Client: The site I care about mixes exposed hydrophobic side chains with charged ones, across helices and loops. A binder has to cover the greasy parts without stranding polar groups away from water. The target is a DUF7344 domain-containing protein from Halomicroarcula marina.

Target sequence: MTNGLSRTEQYSLLSSPERRATMHALAGRTSSVALADLAATLVEDDRWPSDDDGDRRIAATLHHIHLPKMDAVDIIDYDADANVVDPVPEAARATDSPR

My starting nanobody: QVQLVESGGGLAKPGGSLRLSCVATGTIGLINDMGWYRQAPGKDRELVAEIEANGDTKYADSVKGRFTISRDDAKNAVYLQMSDLKSEDTAVYYCNINLFIRRGGTWVGESYWGQGTRVTVSS

Computed backbone of the complex, before any changes:
């Protein structure tokens, strides 16, 4: 089974510390995660000062940059209107007829 | 599922050079950190060098300036260029590849190790 990503997509995805941290935070999860909860997890893991600016800054960067990139390559599904991440994208759930 | 194949070890004289290679095959997923470790007889396995997905590197103090780690993501490979070899570099060298792979509908971080390649430095 291949991972479904080109080598360029793979390299770009994990070159970002934030996207690597997001992958670690989503590991083992099958249910949706709210953007705010994901951001809080990332702040705690990086041991950032606990203030509203840290959480808000991370949430904004995830919303505008990282989650859209990850969604575009089908690593996760991101509903930008609902601010919800599904770690199991619809493409990964779909099965076609056996061939 | 993932197999690591190491090569490039062998016998070297002090001051010599060797280049270790490690190639991952199988269902690899998303490659994250890659590295080299070594274990001399009677000693614990120790980190030699590590390279992150963004290219950042870390080296053990004992090899800084003499060894260079690199990666080739197109080949799913990690390399260790060893120069100015010393007798204390004698060990079995293991590559380590950390990756994210999808299992049972979820992403899982996994760590894989090669079988080891022997490096012997003696006159």
């Amino acid at each position: 089974m291949t991972n479904g990503l080109s080598r360029t997509e793979q390299y770009s995805l994990l070159s970002s510390p934030e996207r690597r941290a997001t992958m670690h935070a989503l590991a083992g999860r099958t249910s949706s995660v709210a953007l705010a909860d994901l951001a809080a997890t990332l702040v705690e893991d990086d041991r950032w000062p606990s203030d509203d600016d840290g959480d808000r800054r991370i949430a904004a960067t995830l919303h505008h940059i990282h989650l859209p990139k990850m969604d575009a390559v089908d690593i996760i599904d991101y509903d930008a209107d609902a601010n919800v991440v599904d770690p199991v994208p619809e493409a990964a759930r779909a099965t076609d007829s056996p061939r | 599922q993932v197999q690591l194949v190491e090569s490039g070890g062998g016998l070297a004289k002090p001051g010599g050079s060797l280049r270790l290679s490690c190639v991952a095959t199988g269902t690899i997923g998303l490659i994250n950190d890659m590295g080299w470790y070594r274990q001399a007889p009677g000693k614990d396995r120790e980190l030699v060098a590590e390279i992150e997905a963004n290219g950042d590197t870390k080296y053990a103090d004992s090899v800084k300036g003499r060894f260079t780690i690199s990666r080739d993501d197109a080949k799913n490979a990690v390399y260790l260029q060893m120069s100015d070899l010393k007798s204390e570099d004698t060990a079995v060298y293991y590559c380590n590849i950390n990756l994210f792979i999808r299992r049972g509908g979820t992403w899982v971080g996994e760590s894989y190790w090669g079988q080891g390649t022997r490096v012997t430095v003696s006159s």

Consultant: Every structure and outcome here is computed, with no laboratory measurement behind it. Numbering is sequential along each chain and follows no antibody scheme. Mutations are always in the binder, and each variant is built on the current lead and compared with it.

Client: In which direction does G105->F/G109->L, in CDR3, push binding?

Consultant: Upward, by prediction, so this becomes the current lead. G105 only grazes target V88, whereas F105 rests against target V88 and R93. Position 109 goes from no lasting contact to brushing target H24, and binder L30 picks up target I75. The added nonpolar surface may help, but this variant cannot separate the two mutations.

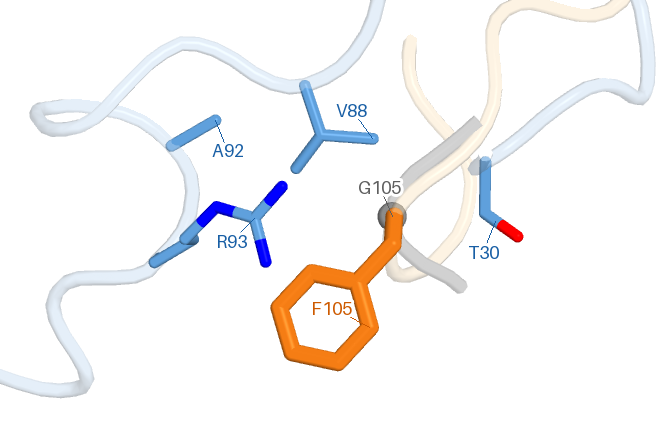
G105->F is shown near target V88 and R93, with the old side chain gray, the new one orange and target residues blue. In every panel, a dashed line is a polar contact in that particular model; the text counts only contacts that most of the models share.

Client: Rate R102->F, also in CDR3: helps, hurts, or neutral?

Consultant: It hurts predicted binding, so R102 stays. The arginine hydrogen-bonds to the backbone of target I75 and P87 and lies against P89 and A92. Phenylalanine cannot make those bonds and meets target M1 instead. The pose shifts, and binder L30 and D73 lose target I75 and Y11, respectively.

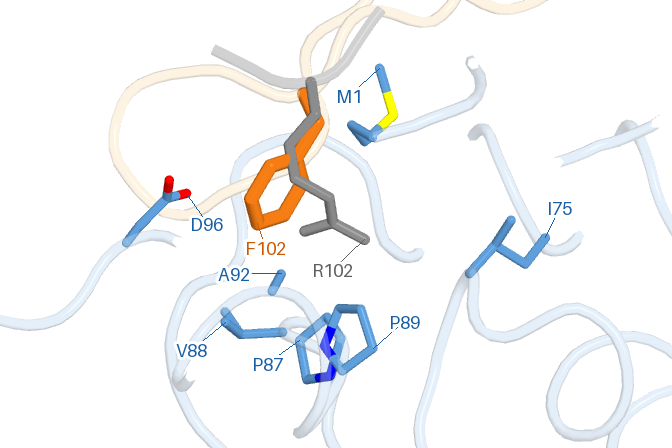
R102->F is shown with target M1, I75, P87 and P89.

Client: Does I28->Y/G29->D, in CDR1, compromise recognition of the target?

Consultant: Yes, modelled recognition is compromised, and the pair is dropped. Before, these positions offer only a glancing touch from G29 to target Q10. Now Y28 meets target T2, while D29 bonds to the target's N3 backbone and forms a salt bridge with its R99. However, binder L30 and R102 lose their links to target I75, and binder D73 leaves target Y11. Contacts with probably flexible chain ends seem a poor trade.

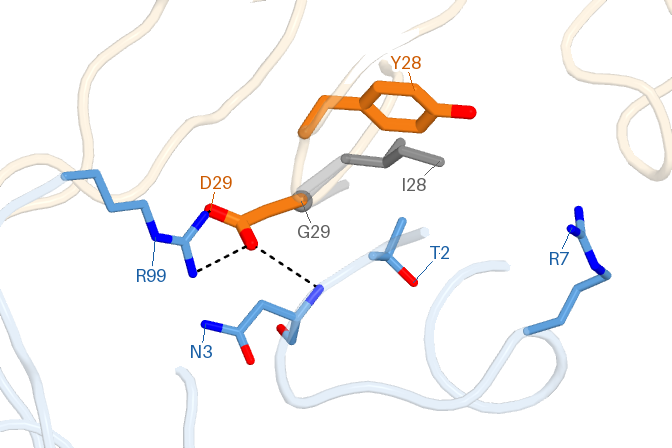
I28->Y/G29->D is shown with target T2, N3 and R99.

Client: Is I28->E/F100->T expected to increase affinity?

Consultant: No; a large decrease is expected, and the current lead stands. I28 has no steady partner, but F100 in CDR3 sits against target L14, M23 and H24. Threonine is probably too small and polar to cover that patch. The variant cannot be placed reliably, though, and the glutamate may share the blame.

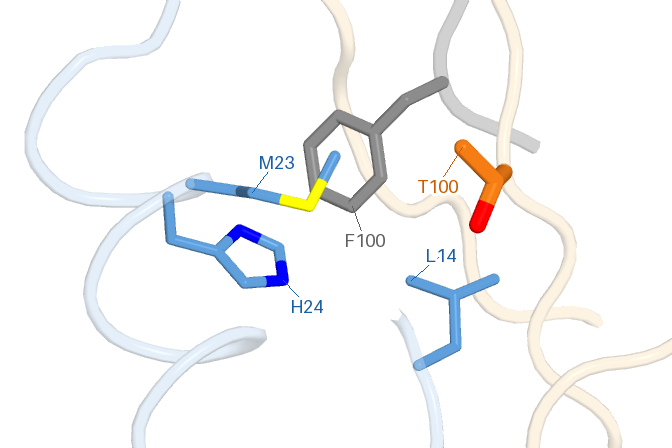
F100->T is shown with target L14, M23 and H24.

Client: So if I introduce N54->I/F100->P, does binding go down?

Consultant: Yes, it is predicted to drop sharply, so neither is kept. In the current lead, N54 in CDR2 touches target S15; the variant's contacts are too uncertain to describe. Proline removes the aromatic ring at 100 and could distort CDR3, but its effect is not isolated.

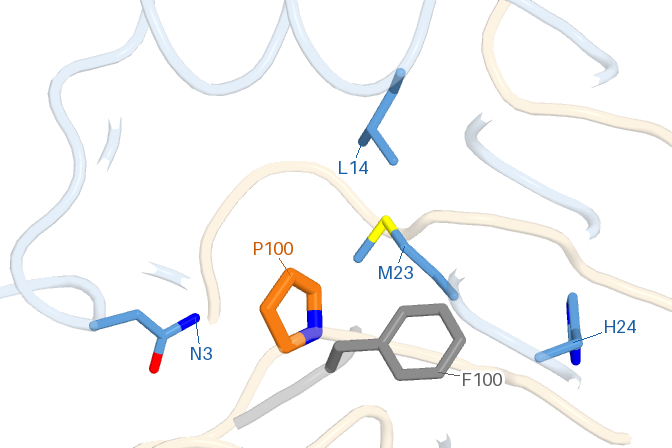
F100->P is shown with target L14, M23 and H24.

Client: Say whether R102->N raises binding.

Consultant: It doesn't; it greatly lowers predicted binding and is discarded. No dependable pose remains. Asparagine can donate hydrogen bonds, but it may be too short to reach the target backbone at I75 and P87, and too polar to replace arginine's aliphatic stem against target P89.

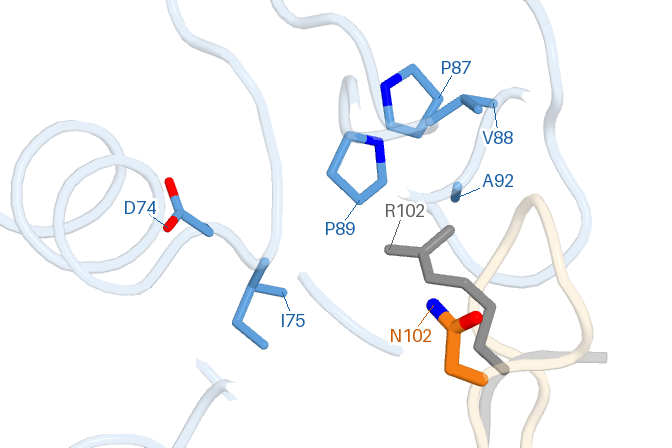
R102->N is shown with target I75, P87 and P89.

Client: Which way does A53->P, in CDR2, move binding?

Consultant: Upward in the predictions, and it joins the current lead. Alanine contacts target L14; proline keeps that contact and adds target R20. Its ring supplies more nonpolar surface and may also steady the loop in a suitable shape.

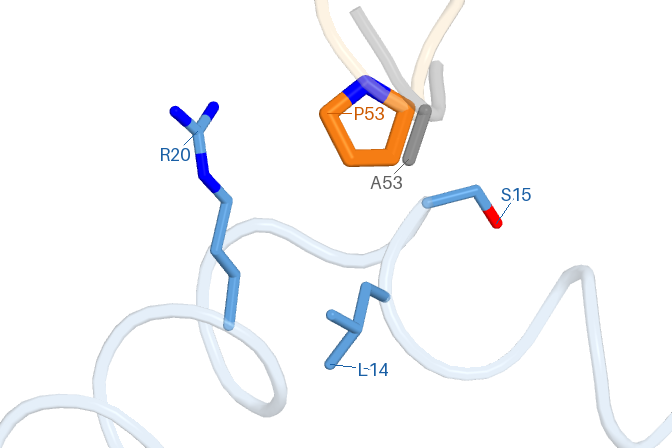
A53->P is shown with target L14, S15 and R20.

Client: Does the reversion F105->G help, hurt, or leave things neutral?

Consultant: Neutral, as modelled, and F105 stays. The ring lies against target V88, A92 and R93, while glycine merely skims P87 and V88. That packing apparently adds little, which cautions against crediting F105 for the earlier gain.

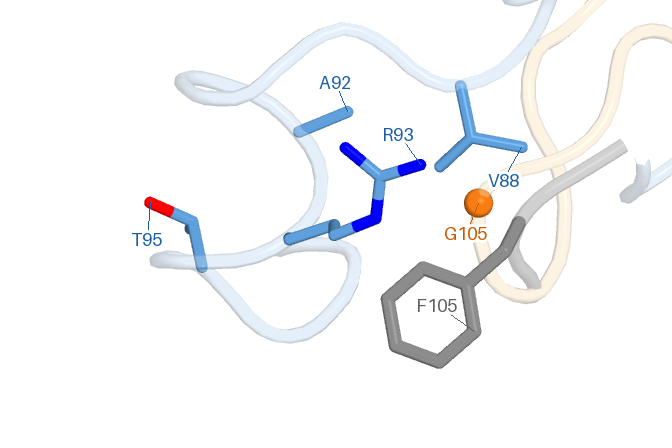
F105->G is shown with target V88, A92 and R93.

Client: Does F100->L/F105->Y compromise recognition?

Consultant: Yes, severely, according to the prediction, so both are left out. There is no trustworthy pose to inspect. Leucine stays hydrophobic but lacks the broad face that F100 presents to target L14, M23 and H24. Tyrosine adds a hydroxyl where F105 meets target V88, A92 and R93. Either could matter.

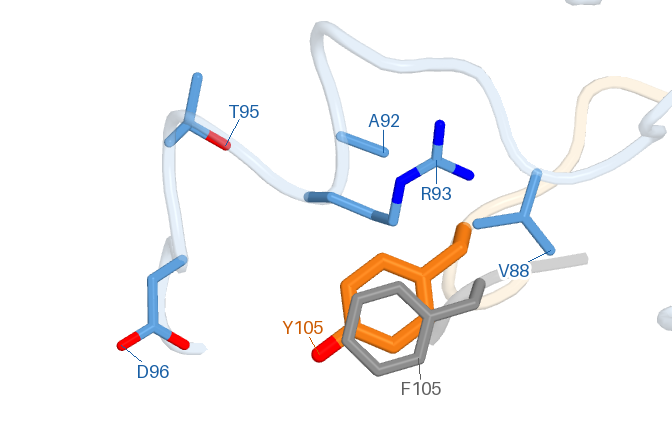
F105->Y is shown with target V88, A92, R93 and D96.

Client: Should I expect higher affinity from P53->D/F105->Y?

Consultant: No; a large decrease is expected, and the current lead is unchanged. The new contacts are unresolved. Aspartate puts a charge where proline meets target L14, which could be costly even with target R20 nearby. Yet F105->Y appears in this loss and the previous one, so it remains a suspect too.

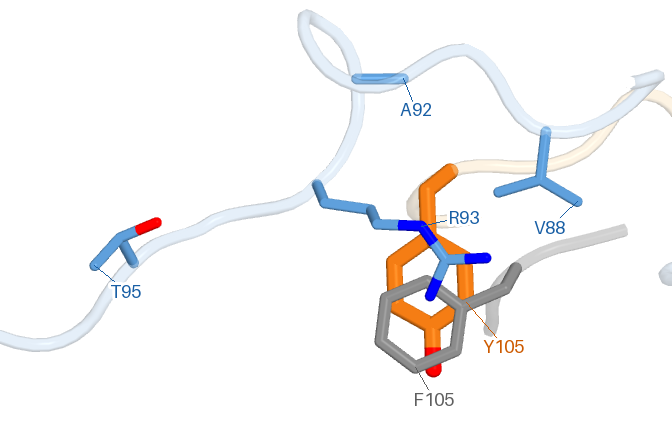
F105->Y is shown with target V88, A92, R93 and T95.

Client: If I introduce N32->D in CDR1, does binding go down?

Consultant: No, predicted binding goes up, and D32 is carried forward. Asparagine hydrogen-bonds to target R20. Aspartate, nearly the same shape, turns that into a salt bridge and adds a hydrogen bond to target H24. The better charge match seems to outweigh binder R102 losing contact with target A92.

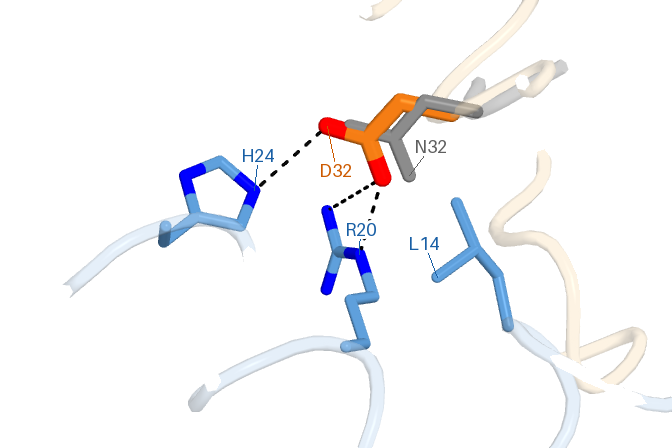
N32->D is shown with target L14, R20 and H24.

Client: Say whether T106->V, in CDR3, raises binding.

Consultant: It doesn't; computed binding is flat, and T106 stays. Threonine hydrogen-bonds to the backbone of target G28 and R29. Valine keeps only the packing against G28, and binder W107 loses its bond to target P87. Those bonds may gain little over bonds to water.

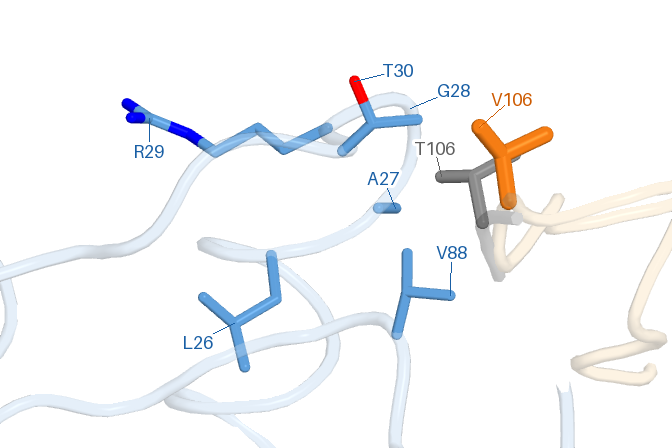
T106->V is shown with target G28, R29 and T30.

Client: In which direction does T27->R/D33->I, in CDR1, push binding?

Consultant: Nowhere; the prediction stays put, as does the current lead. Neither residue at 27 holds a steady contact. D33 has a salt bridge to target R20, which isoleucine hardly reaches. Binder R102 and T106 also trade hydrogen bonds to the target backbone for packing. Perhaps binder D32 and E52 already satisfy that target arginine.

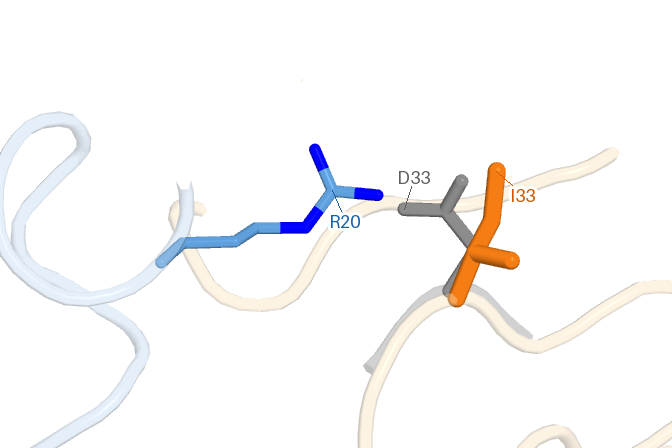
D33->I is shown with target R20.

Client: How would you rate D33->I/F105->G?

Consultant: Neutral by prediction, so it is not adopted. The bridge from D33 to target R20 goes again, and position 105 exchanges packing against target R93 for a backbone hydrogen bond to target D96. Binder T106 and W107 lose some hydrogen bonds, while R102 and T106 gain packing. The changes appear to balance.

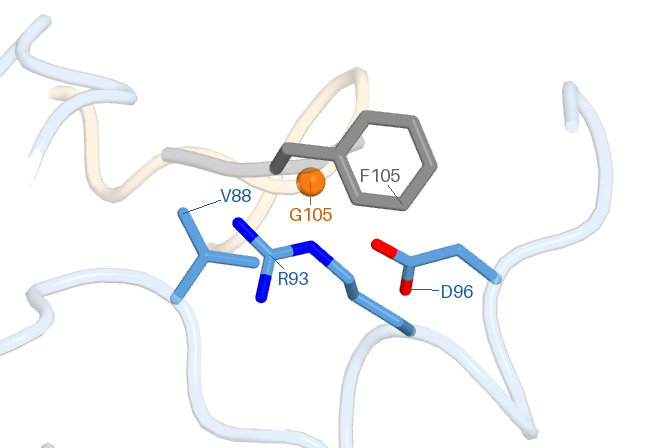
F105->G is shown with target V88, R93 and D96.

Client: Does R102->L compromise recognition?

Consultant: No, modelled recognition is unaffected, and the current lead stands. In this lead, arginine bonds to the backbone of target D74; leucine instead rests against target P89. A medium aliphatic side chain may fit where a bulky ring or a short amide does not, although those were tried on an earlier lead.

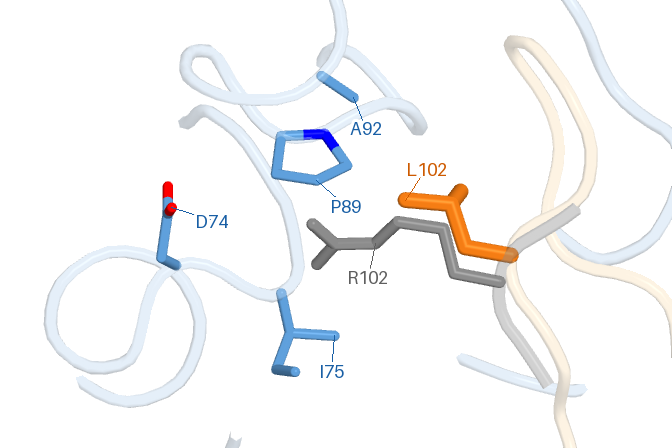
R102->L is shown with target D74 and P89.

Client: Is F100->L/W107->F, in CDR3, expected to increase affinity?

Consultant: No; a decrease is expected, so neither is kept. L100 retains target L14 and M23 but loses H24. F107 keeps target M23 and the backbone pairing with G28, but moves from I75 to L26 and A27. Lacking tryptophan's ring NH, it also gives up the bonds to the target backbone at I75 and P87. Neighbouring binder T106 loses its hydrogen bonds too. Either mutation could be responsible.

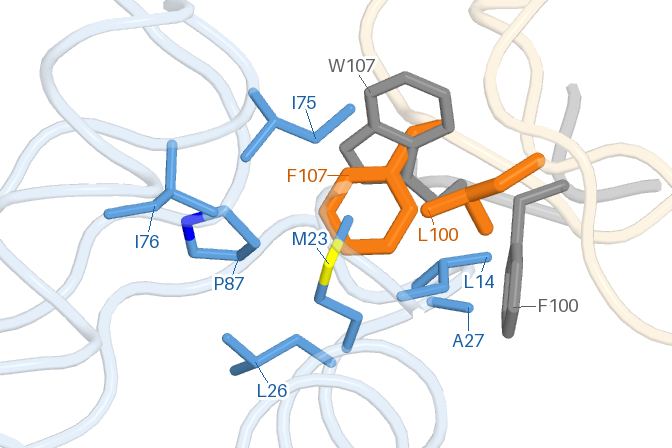
F100->L/W107->F is shown with target L14, M23, I75 and P87.

Client: So if I combine D33->I/R102->L, does binding go down?

Consultant: No, it is predicted to go up, and this becomes the current lead. I33 gives up the bridge to target R20, and L102 trades the bond to target D74 for packing against both V88 and P89. Binder F100 gains target A27, while binder L30 loses target L13. Closer hydrophobic packing may help, but the contacts do not explain why mutations from neutral variants gain together.

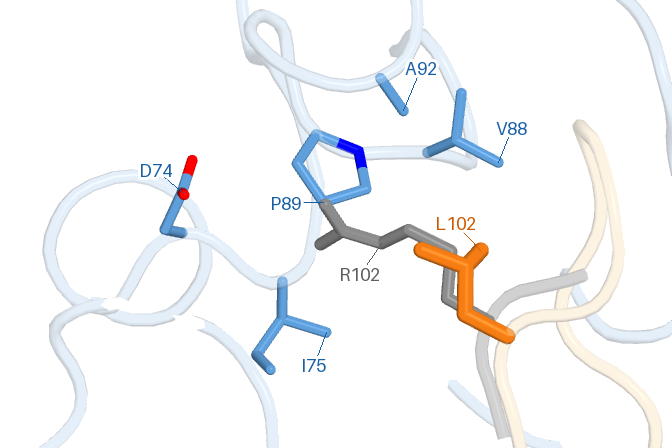
R102->L is shown with target D74, V88 and P89.

Client: Say whether L30->Y/D32->Y, in CDR1, raises binding.

Consultant: It doesn't; predicted binding falls steeply, and the pair is rejected. L30 nestles among target Q10, L14, M23 and I75, where tyrosine may be too large. Tyrosine at 32 removes the charge that pairs with target R20. With no reliable pose, both explanations are inferences.

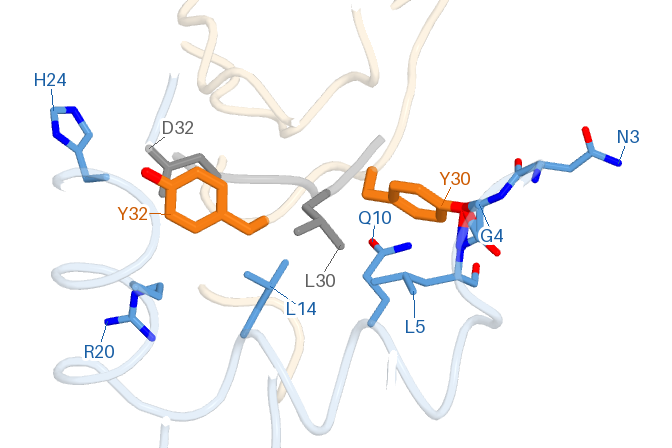
L30->Y/D32->Y is shown with target Q10, L14, R20 and H24.

Client: Which design comes out best overall?

Consultant: The one carrying N32->D/D33->I/A53->P/R102->L/G105->F/G109->L. Its predicted binding is far better than the starting nanobody's, and its interface is modelled with confidence.

Final sequence: QVQLVESGGGLAKPGGSLRLSCVATGTIGLIDIMGWYRQAPGKDRELVAEIEPNGDTKYADSVKGRFTISRDDAKNAVYLQMSDLKSEDTAVYYCNINLFILRGFTWVLESYWGQGTRVTVSS

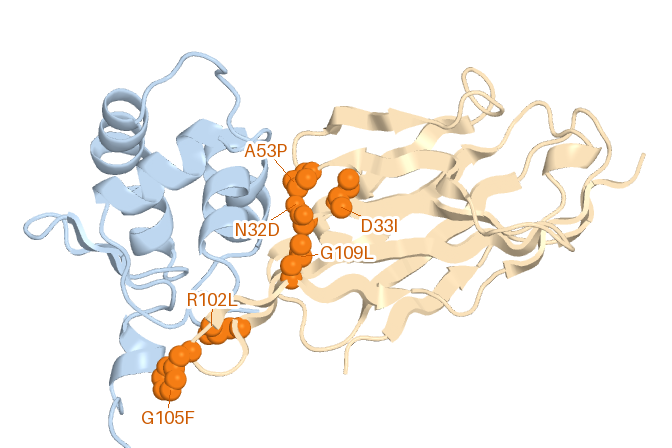
The whole final complex is shown with the target pale blue, the binder pale orange and side chains that differ from the start as orange spheres.

Client: What does this target want from a binder?

Consultant: The predictions favor hydrophobic cover over target L14, M23 and I75, supplied by binder L30, F100 and W107, with the tryptophan also hydrogen-bonding to the target backbone. Beside that patch, they favor acidic side chains at binder 32 and 52 facing target R20, though E52 is never varied, and a proline at binder 53. Arginine or leucine serves at binder 102, and leucine against target V88 and P89 does best when paired with binder I33. Binder 105 tolerates glycine, and 106 tolerates valine.

They disfavor phenylalanine or asparagine at binder 102, and reaching for the target's chain ends at the expense of central contacts. Every variant that replaces binder F100 or W107, puts aspartate at 53, or puts tyrosine at 30, 32 or 105 also fares worse, though those warnings all come from paired mutations.